# Designing a minibinder against a Rieske domain-containing protein

The target is a bacterial Rieske domain-containing protein.

Target sequence: MTWLLACGVDELDDGDARRIHTLPPIALYRVGDEFYATDDTCSHAESSLSEDGYLTGDQVECGFHFAKFCVRDGRNLSLPATTPLATFDVKIGDDGVYIDIGDRPYRDG

Starting binder sequence: SERERERRELREEKRKLKGFGERMKKALRQAKRDLRKAEAAAKRGDEGAKKEVRKLRRKIEKIKRLLRKSDARIREILRML

Predicted structure:
Amino acid sequence: MTWLLACGVDELDDGDARRIHTLPPIALYRVGDEFYATDDTCSHAESSLSEDGYLTGDQVECGFHFAKFCVRDGRNLSLPATTPLATFDVKIGDDGVYIDIGDRPYRDG
Amino acid sequence: SERERERRELREEKRKLKGFGERMKKALRQAKRDLRKAEAAAKRGDEGAKKEVRKLRRKIEKIKRLLRKSDARIREILRML
Repeated sequence: MTWLLACGVDELDDGDARRIHTLPPIALYRVGDEFYATDDTCSHAESSLSEDGYLTGDQVECGFHFAKFCVRDGRNLSLPATTPLATFDVKIGDDGVYIDIGDRPYRDG
Repeated sequence: SERERERRELREEKRKLKGFGERMKKALRQAKRDLRKAEAAAKRGDEGAKKEVRKLRRKIEKIKRLLRKSDARIREILRML
């Protein structure tokens, strides 16, 4: 369990997403005043859900493979996705939004 | 047979890209409509609307970028078919 300070609360707008530079990368999403995190890599290629996807409500669509996922629990919602995305616990602390990145390496900067 | 599979896969990808593009165009129209409303409210002094204007402008820029990427991939597929 490793809580990484990912960003300030006001650094990410509702309906937007940000890549967190763990290895593999994590996508952080804001839905209203809630924050969620999943794997950033769509399952069939090295496409980024945060950079190349589009978030509508709590669903993200990959722009290259067109799979849809629920960002709350990673559940795949449409083909070609057949497995859910990994999710990561998120909490808001005193300094901003924290993600439990587990054992993933993180490179600052 | 392999070439036929590759062409079917490219046509399917193009179809999906066109669908994604249509969804993004609809989102762009709605975002522009919302931006006009937020701009009018901000002009009337609504401080919350000023923040909404900045958010919507960023959203519009992302949608435009996604559309450019989608259109570029469609053109590439057409050259491969």

Every structure and every shift in binding described here is computed, not measured.

## Helix 1 and the target's aromatic residues

Q: Would Lys16→Met with Ala27→His leave the binder binding the target any differently from the starting design?

A: Yes, more strongly, by prediction. Both positions lie in binder helix 1. Met16 keeps lysine's contact with target Phe66 and also reaches target Pro80, while His27 offers target Tyr54 a ring in place of a methyl group. Binder Arg58 gains a salt bridge to target Asp16. Fuller packing may explain the gain, though neither change is tested alone. Both carry forward.

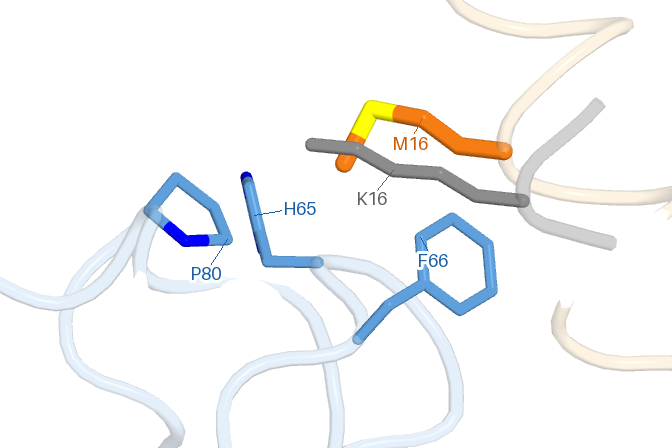
Lys16→Met, with the old side chain gray, the new one orange, and target His65, Phe66 and Pro80 blue. Only one of the repeated predictions is pictured each time, with dashes for its possible hydrogen bonds; some don't hold up in repeat predictions, and the text doesn't count them.

Q: Does the variant with Arg23→Phe, His27→Phe and Lys62→His weaken or strengthen the association with the target?

A: It weakens the predicted association greatly. Beforehand, binder Arg23 pairs with target Glu61, His27 rests on target Tyr54, and Lys62, in helix 2, hydrogen-bonds to the target backbone at Ser50 and Gly53. The variant cannot be placed reliably, so its contacts are unknown. Losing positive charge against an acidic surface is a plausible cause.

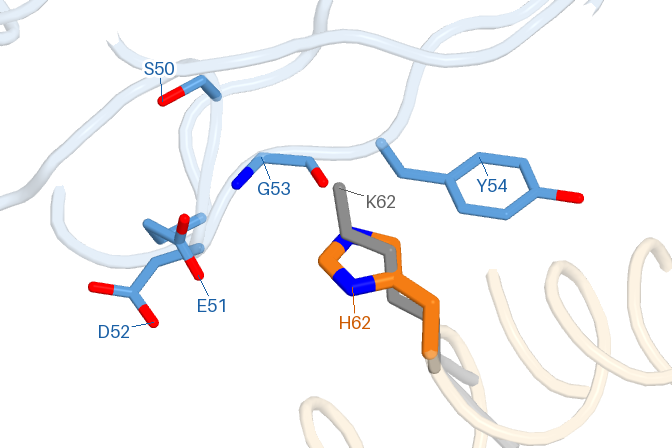
Lys62→His near target Ser50, Asp52 and Gly53, with the variant laid onto the earlier pose.

Q: What is your best estimate of whether Phe20→Leu strengthens, weakens or preserves binding?

A: It weakens binding, by this prediction. Binder Phe20 extends from helix 1 to lie against target Glu61, Gly63 and Phe66. With leucine, no dependable arrangement emerges. Leucine is also hydrophobic, which suggests that the ring's size or flatness matters. Phe20 stays.

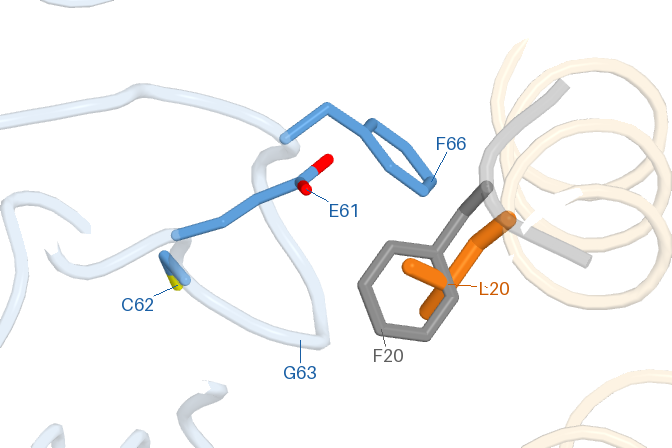
Phe20→Leu beside target Glu61, Cys62, Gly63 and Phe66.

## Helix 2 beside target Asp52 and Tyr54

Q: Does Leu66→Met make the binder stick better to the target?

A: No, it makes predicted binding worse. Binder Leu66 sits against target Asp52 and Tyr54, whereas methionine keeps only the tyrosine contact. The flexible, unbranched chain probably fits this spot less snugly.

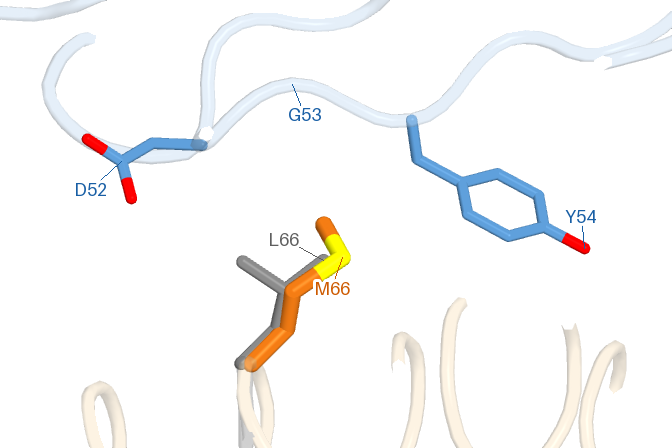
Leu66→Met beside target Asp52, Gly53 and Tyr54.

Q: Would swapping the best design so far for the Leu66→Val variant improve our hit?

A: No, it is a predicted setback. Valine only grazes target Asp52 and Gly53 and no longer meets Tyr54, and binder Arg58 loses its salt bridge to target Asp16. Valine is shorter and less suited to helices. Together with the methionine result, this suggests a need for both leucine's reach and its shape.

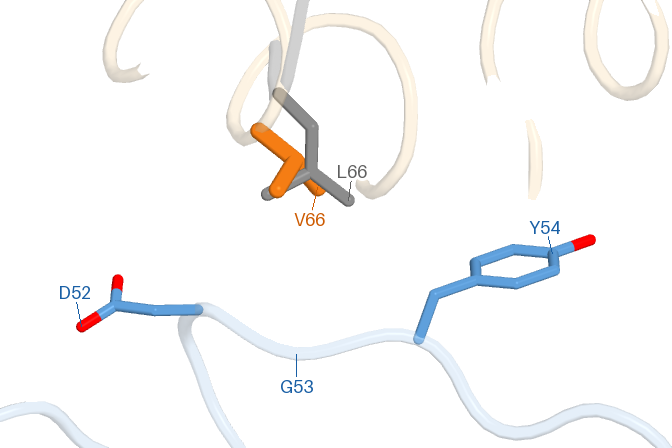
Leu66→Val beside target Asp52, Gly53 and Tyr54.

## The outer surfaces and contact faces of both helices

Q: Would Asp34→Asn with Glu47→Arg bind any differently from the best design so far?

A: No, essentially no differently in the prediction. Binder positions 34, in helix 1, and 47, in helix 2, make no lasting target contact before or after. Extra positive charge away from the interface seems to offer little, and neither change is kept.

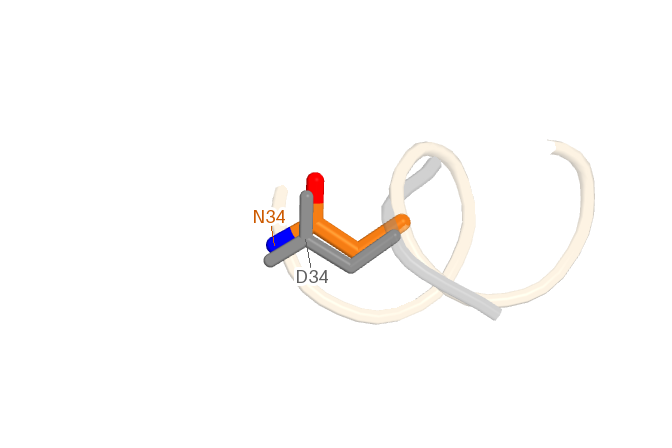
Asp34→Asn, with no target residue close enough to draw.

Q: Does the variant with Met24→Glu, Lys55→Arg and Lys62→Arg weaken or strengthen the association?

A: It is predicted to do neither, although the binder docks differently. In helix 1, Met24's packing against target Tyr54 gives way to a glancing contact between Glu24 and target Thr56. In helix 2, position 55 lets go of target Asp14, while position 62 leaves the target backbone at Ser50 and Gly53 to form a salt bridge with Asp14. That pairing may offset the losses. The variant is set aside.

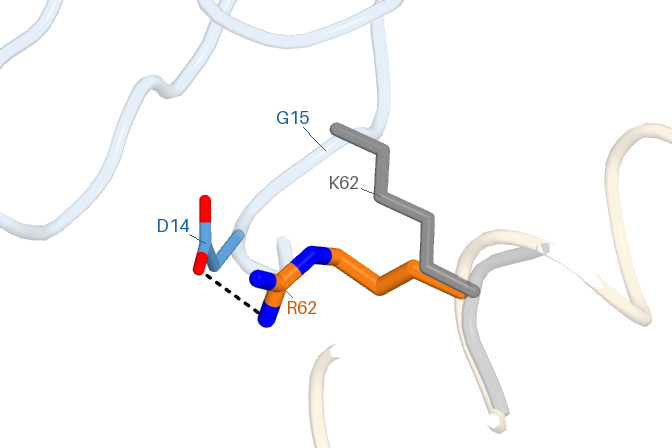
Lys62→Arg near target Asp14 and Gly15, with the old binder laid onto the new pose.

Q: Could you estimate whether Arg23→Ala with His27→Gln strengthens, weakens or preserves binding?

A: It weakens computed binding sharply. The changes remove helix 1's charged partner for target Glu61 and the ring it lays against target Tyr54, and no trustworthy pose results. Arg23 is also replaced in the earlier large loss, which casts suspicion on the missing salt bridge, but His27 changes both times too.

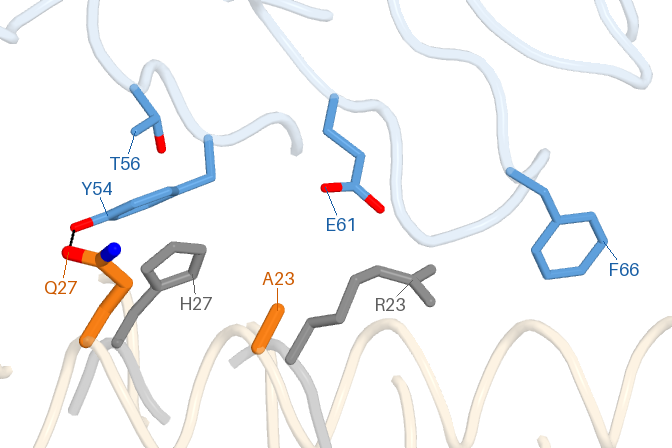
His27→Gln and Arg23→Ala with target Tyr54, Thr56, Glu61 and Phe66.

Q: In your view, does combining Phe20→Trp, His27→Tyr and Lys62→Met make the binder stick better?

A: No, modelled binding gets worse. Binder Trp20 still meets target Glu61 and Gly63 but exchanges Phe66 for Cys62. Binder Tyr27 stays on target Tyr54, and Met62 joins it there, giving up lysine's backbone hydrogen bonds. Either the lost aromatic contact or the lost polar bonds could be responsible.

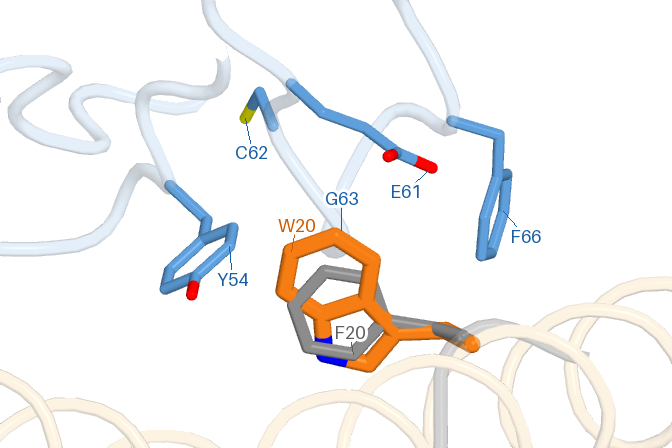
Phe20→Trp among target Tyr54, Glu61, Cys62, Gly63 and Phe66.

## The surfaces around target Asp13 and Tyr54

Q: Would moving to the Lys51→Ile variant improve our hit?

A: No, it is predicted to be a lateral move. Binder Lys51, in helix 2, only brushes target Asp13, and isoleucine makes no stable contact. So marginal an interaction apparently costs little to lose. Lys51 remains.

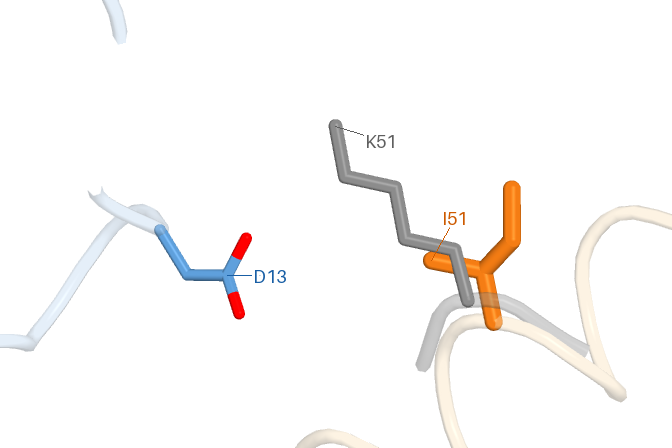
Lys51→Ile near target Asp13.

Q: Would the variant with Lys55→Arg and Ile63→Thr bind more weakly than the best design so far, or more strongly?

A: More strongly, the prediction says. In helix 2, Arg55 keeps the backbone hydrogen bond to target Asp14 and trades lysine's salt bridge for packing along target Asp13 and Asp14. The smaller Thr63 still touches target Tyr54. Binder Lys59 gains hydrogen bonds to the target backbone at Gly15 and Leu55, while binder Arg58 releases target Asp16. The helix may be settling more favorably, though the credit cannot be divided. Both changes carry forward.

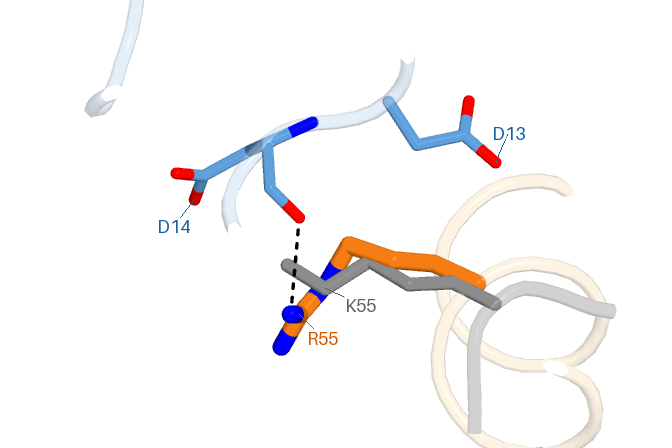
Lys55→Arg beside target Asp13 and Asp14.

Q: Would Phe20→Tyr with His27→Pro leave the binder binding any differently?

A: Yes, far more weakly, by prediction. No reliable pose remains to show whether helix 1 keeps its hold on target Phe66 and Tyr54. Proline lacks the backbone hydrogen that a helix relies on, and tyrosine adds a hydroxyl where Phe20 fits against target Glu61 and Gly63. Either could do the damage.

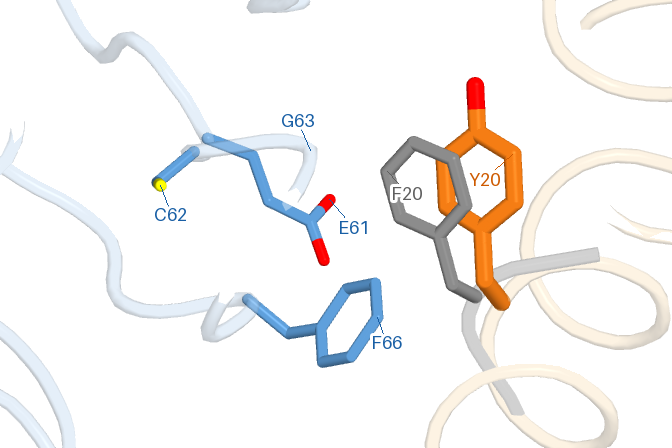
Phe20→Tyr near target Glu61, Gly63 and Phe66, with the variant laid onto the earlier pose.

Q: Does the Arg54→Met variant weaken or strengthen the association?

A: It strengthens the modelled association. Binder position 54, in helix 2, has no steady contact with the target as either residue, so direct contacts do not explain this. Further along, binder Lys62 gains a salt bridge to target Asp16 and drops its hydrogen bond to target Gly53, hinting at an indirect effect. Met54 carries forward.

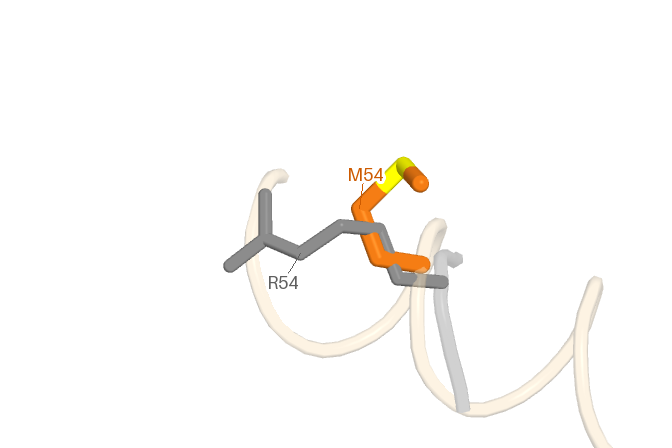
Arg54→Met, with no target residue near enough to show.

## Binder position 62 and the contact face of helix 1

Q: What is your best estimate for Glu13→Lys with Lys62→Gly: is binding strengthened, weakened or preserved?

A: Preserved, by this prediction. Glycine forfeits Lys62's bonds to target Asp16 and Ser50. Meanwhile Lys13, in helix 1, skims target Phe64 and Phe66 where glutamate has no steady contact, and binder Arg73 gains a hydrogen bond to the backbone of target Gly63. Either these compensate or Lys62 matters less than its contacts suggest. Neither change is kept.

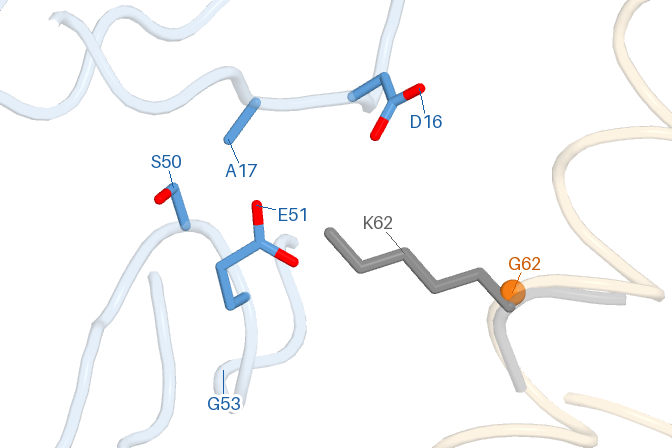
Lys62→Gly near target Asp16, Ser50 and Gly53.

Q: Does Arg23→Gln with Lys62→Arg make the binder stick better?

A: No, it makes predicted binding much worse. Neutral Gln23 scarcely reaches target Glu61, so the salt bridge is gone. Arg62 hydrogen-bonds to the target backbone at Ser50 and Gly53 but lacks lysine's pairing with Asp16. Since other variants tolerate arginine or glycine at binder position 62, losing Arg23 is the likelier cause.

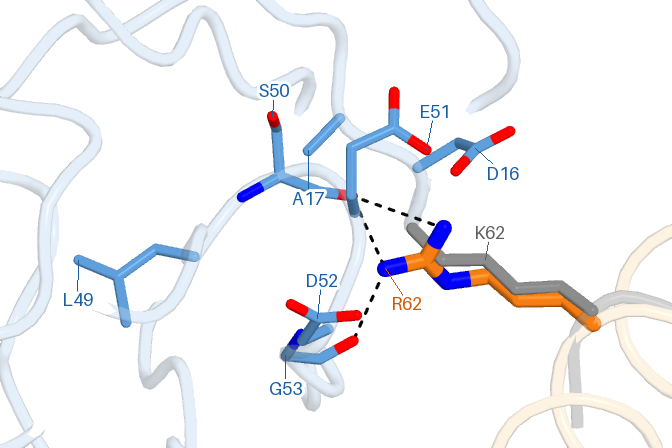
Lys62→Arg near target Asp16, Ser50, Asp52 and Gly53.

Q: Would swapping the best design so far for the Met16→Lys variant improve our hit?

A: No, the computed result is about the same. Both side chains lie against target Phe66, presumably through their long nonpolar stretches. This reversal hints that His27 matters more in the first variant's gain, although the design has changed since then. Met16 stays.

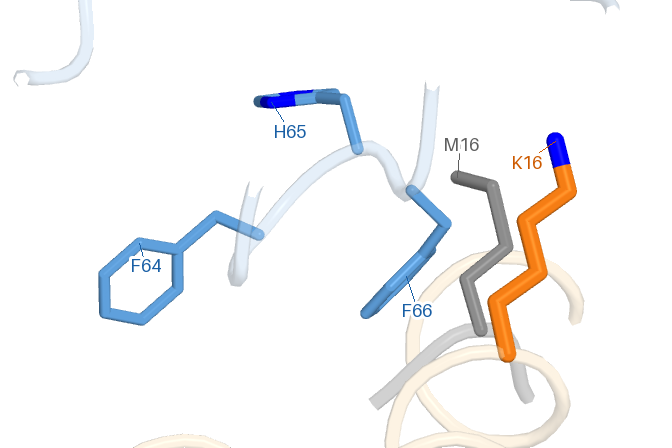
Met16→Lys beside target Phe64, His65 and Phe66.

Q: Would the variant with Lys62→Asn and Thr63→Ile bind more weakly or more strongly?

A: It is expected to bind far more weakly. The short, neutral Asn62 loses the bonds to target Asp16 and Ser50 and merely grazes Gly53. Binder Ile63 still meets target Tyr54, but binder Arg55 loses its packing and hydrogen bond at target Asp13 and Asp14. Since the Gly62 variant holds up, this wider loosening of helix 2 may matter more than the missing lysine.

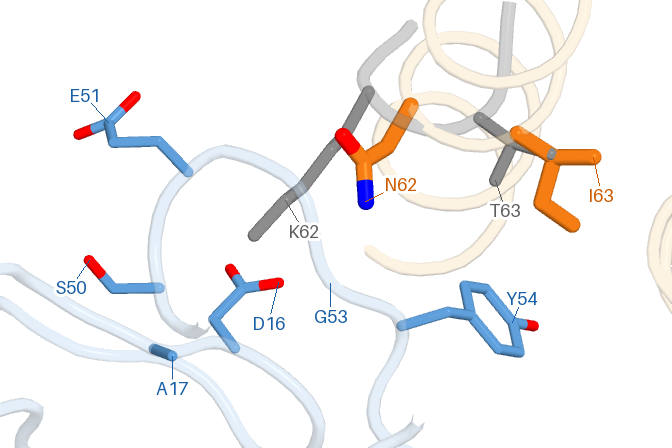
Lys62→Asn and Thr63→Ile near target Asp16, Ser50, Gly53 and Tyr54.

Q: Would the variant with Leu17→His, Gly21→Ala and Glu61→Ala bind more weakly than the best design so far, or more strongly?

A: More strongly, according to the prediction. In helix 1, Leu17 only brushes target Gly63, whereas His17 rests against target Phe66. Binder positions 21, in helix 1, and 61, in helix 2, have no steady target contact before or after. Alanine may stabilize the helices, and dropping a glutamate may ease repulsion from the acidic target. None of the changes is tested alone, and all are kept.

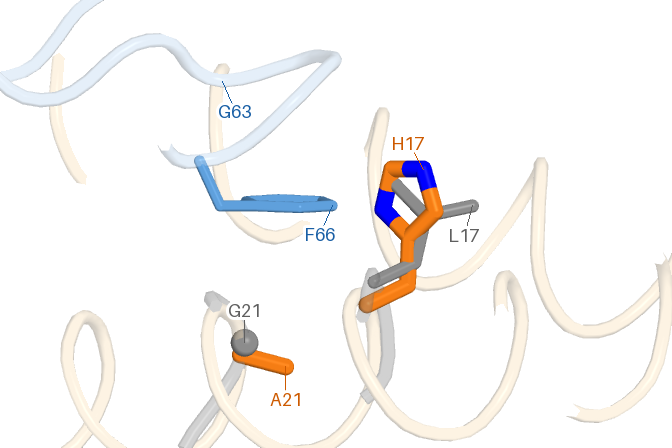
Leu17→His and Gly21→Ala near target Gly63 and Phe66.

## The whole interface

This last variant is the best overall, with far better predicted binding than the start and a confidently modelled interface. It carries Lys16→Met, Leu17→His, Gly21→Ala, Ala27→His, Arg54→Met, Lys55→Arg, Glu61→Ala and Ile63→Thr.

Final binder sequence: SERERERRELREEKRMHKGFAERMKKHLRQAKRDLRKAEAAAKRGDEGAKKEVMRLRRKIAKTKRLLRKSDARIREILRML

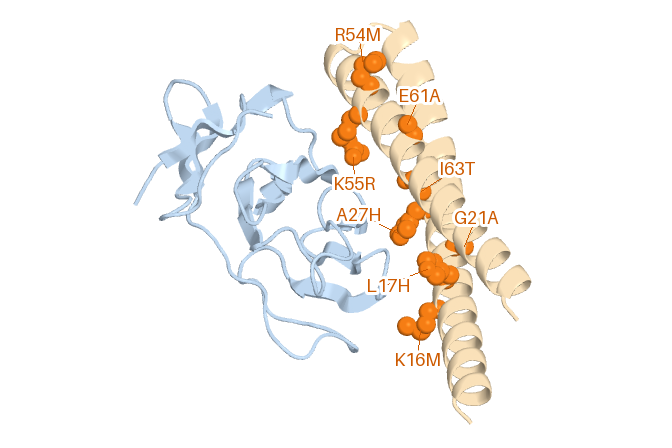
The final complex, with the target pale blue, the binder pale orange, and side chains that differ from the start as orange spheres.

The predictions favor a binder that covers target Phe66 and Tyr54. Around Phe66, they favor phenylalanine at binder position 20, supported by His17 and either methionine or lysine at 16. Around Tyr54, they favor leucine at binder position 66, accompanied by Met24, His27 and Thr63, whose individual worth is less certain.

They also favor long, positive side chains facing the target's acids and exposed backbone. Binder Arg23, paired with target Glu61, has the strongest case: every variant replacing it fares far worse, though each includes other changes. Along helix 2, Lys51, Arg55, Arg58, Lys59 and Lys62 engage the target's stretch from Asp10 to Asp16, while Arg65 and Lys69 pair with target Asp52.

The predictions argue against replacing binder Phe20, Arg23 or Leu66, against pairing Asn62 with Ile63, and probably against proline within helix 1. Adding positive charge at binder positions 34 and 47, away from the target, brings no predicted gain.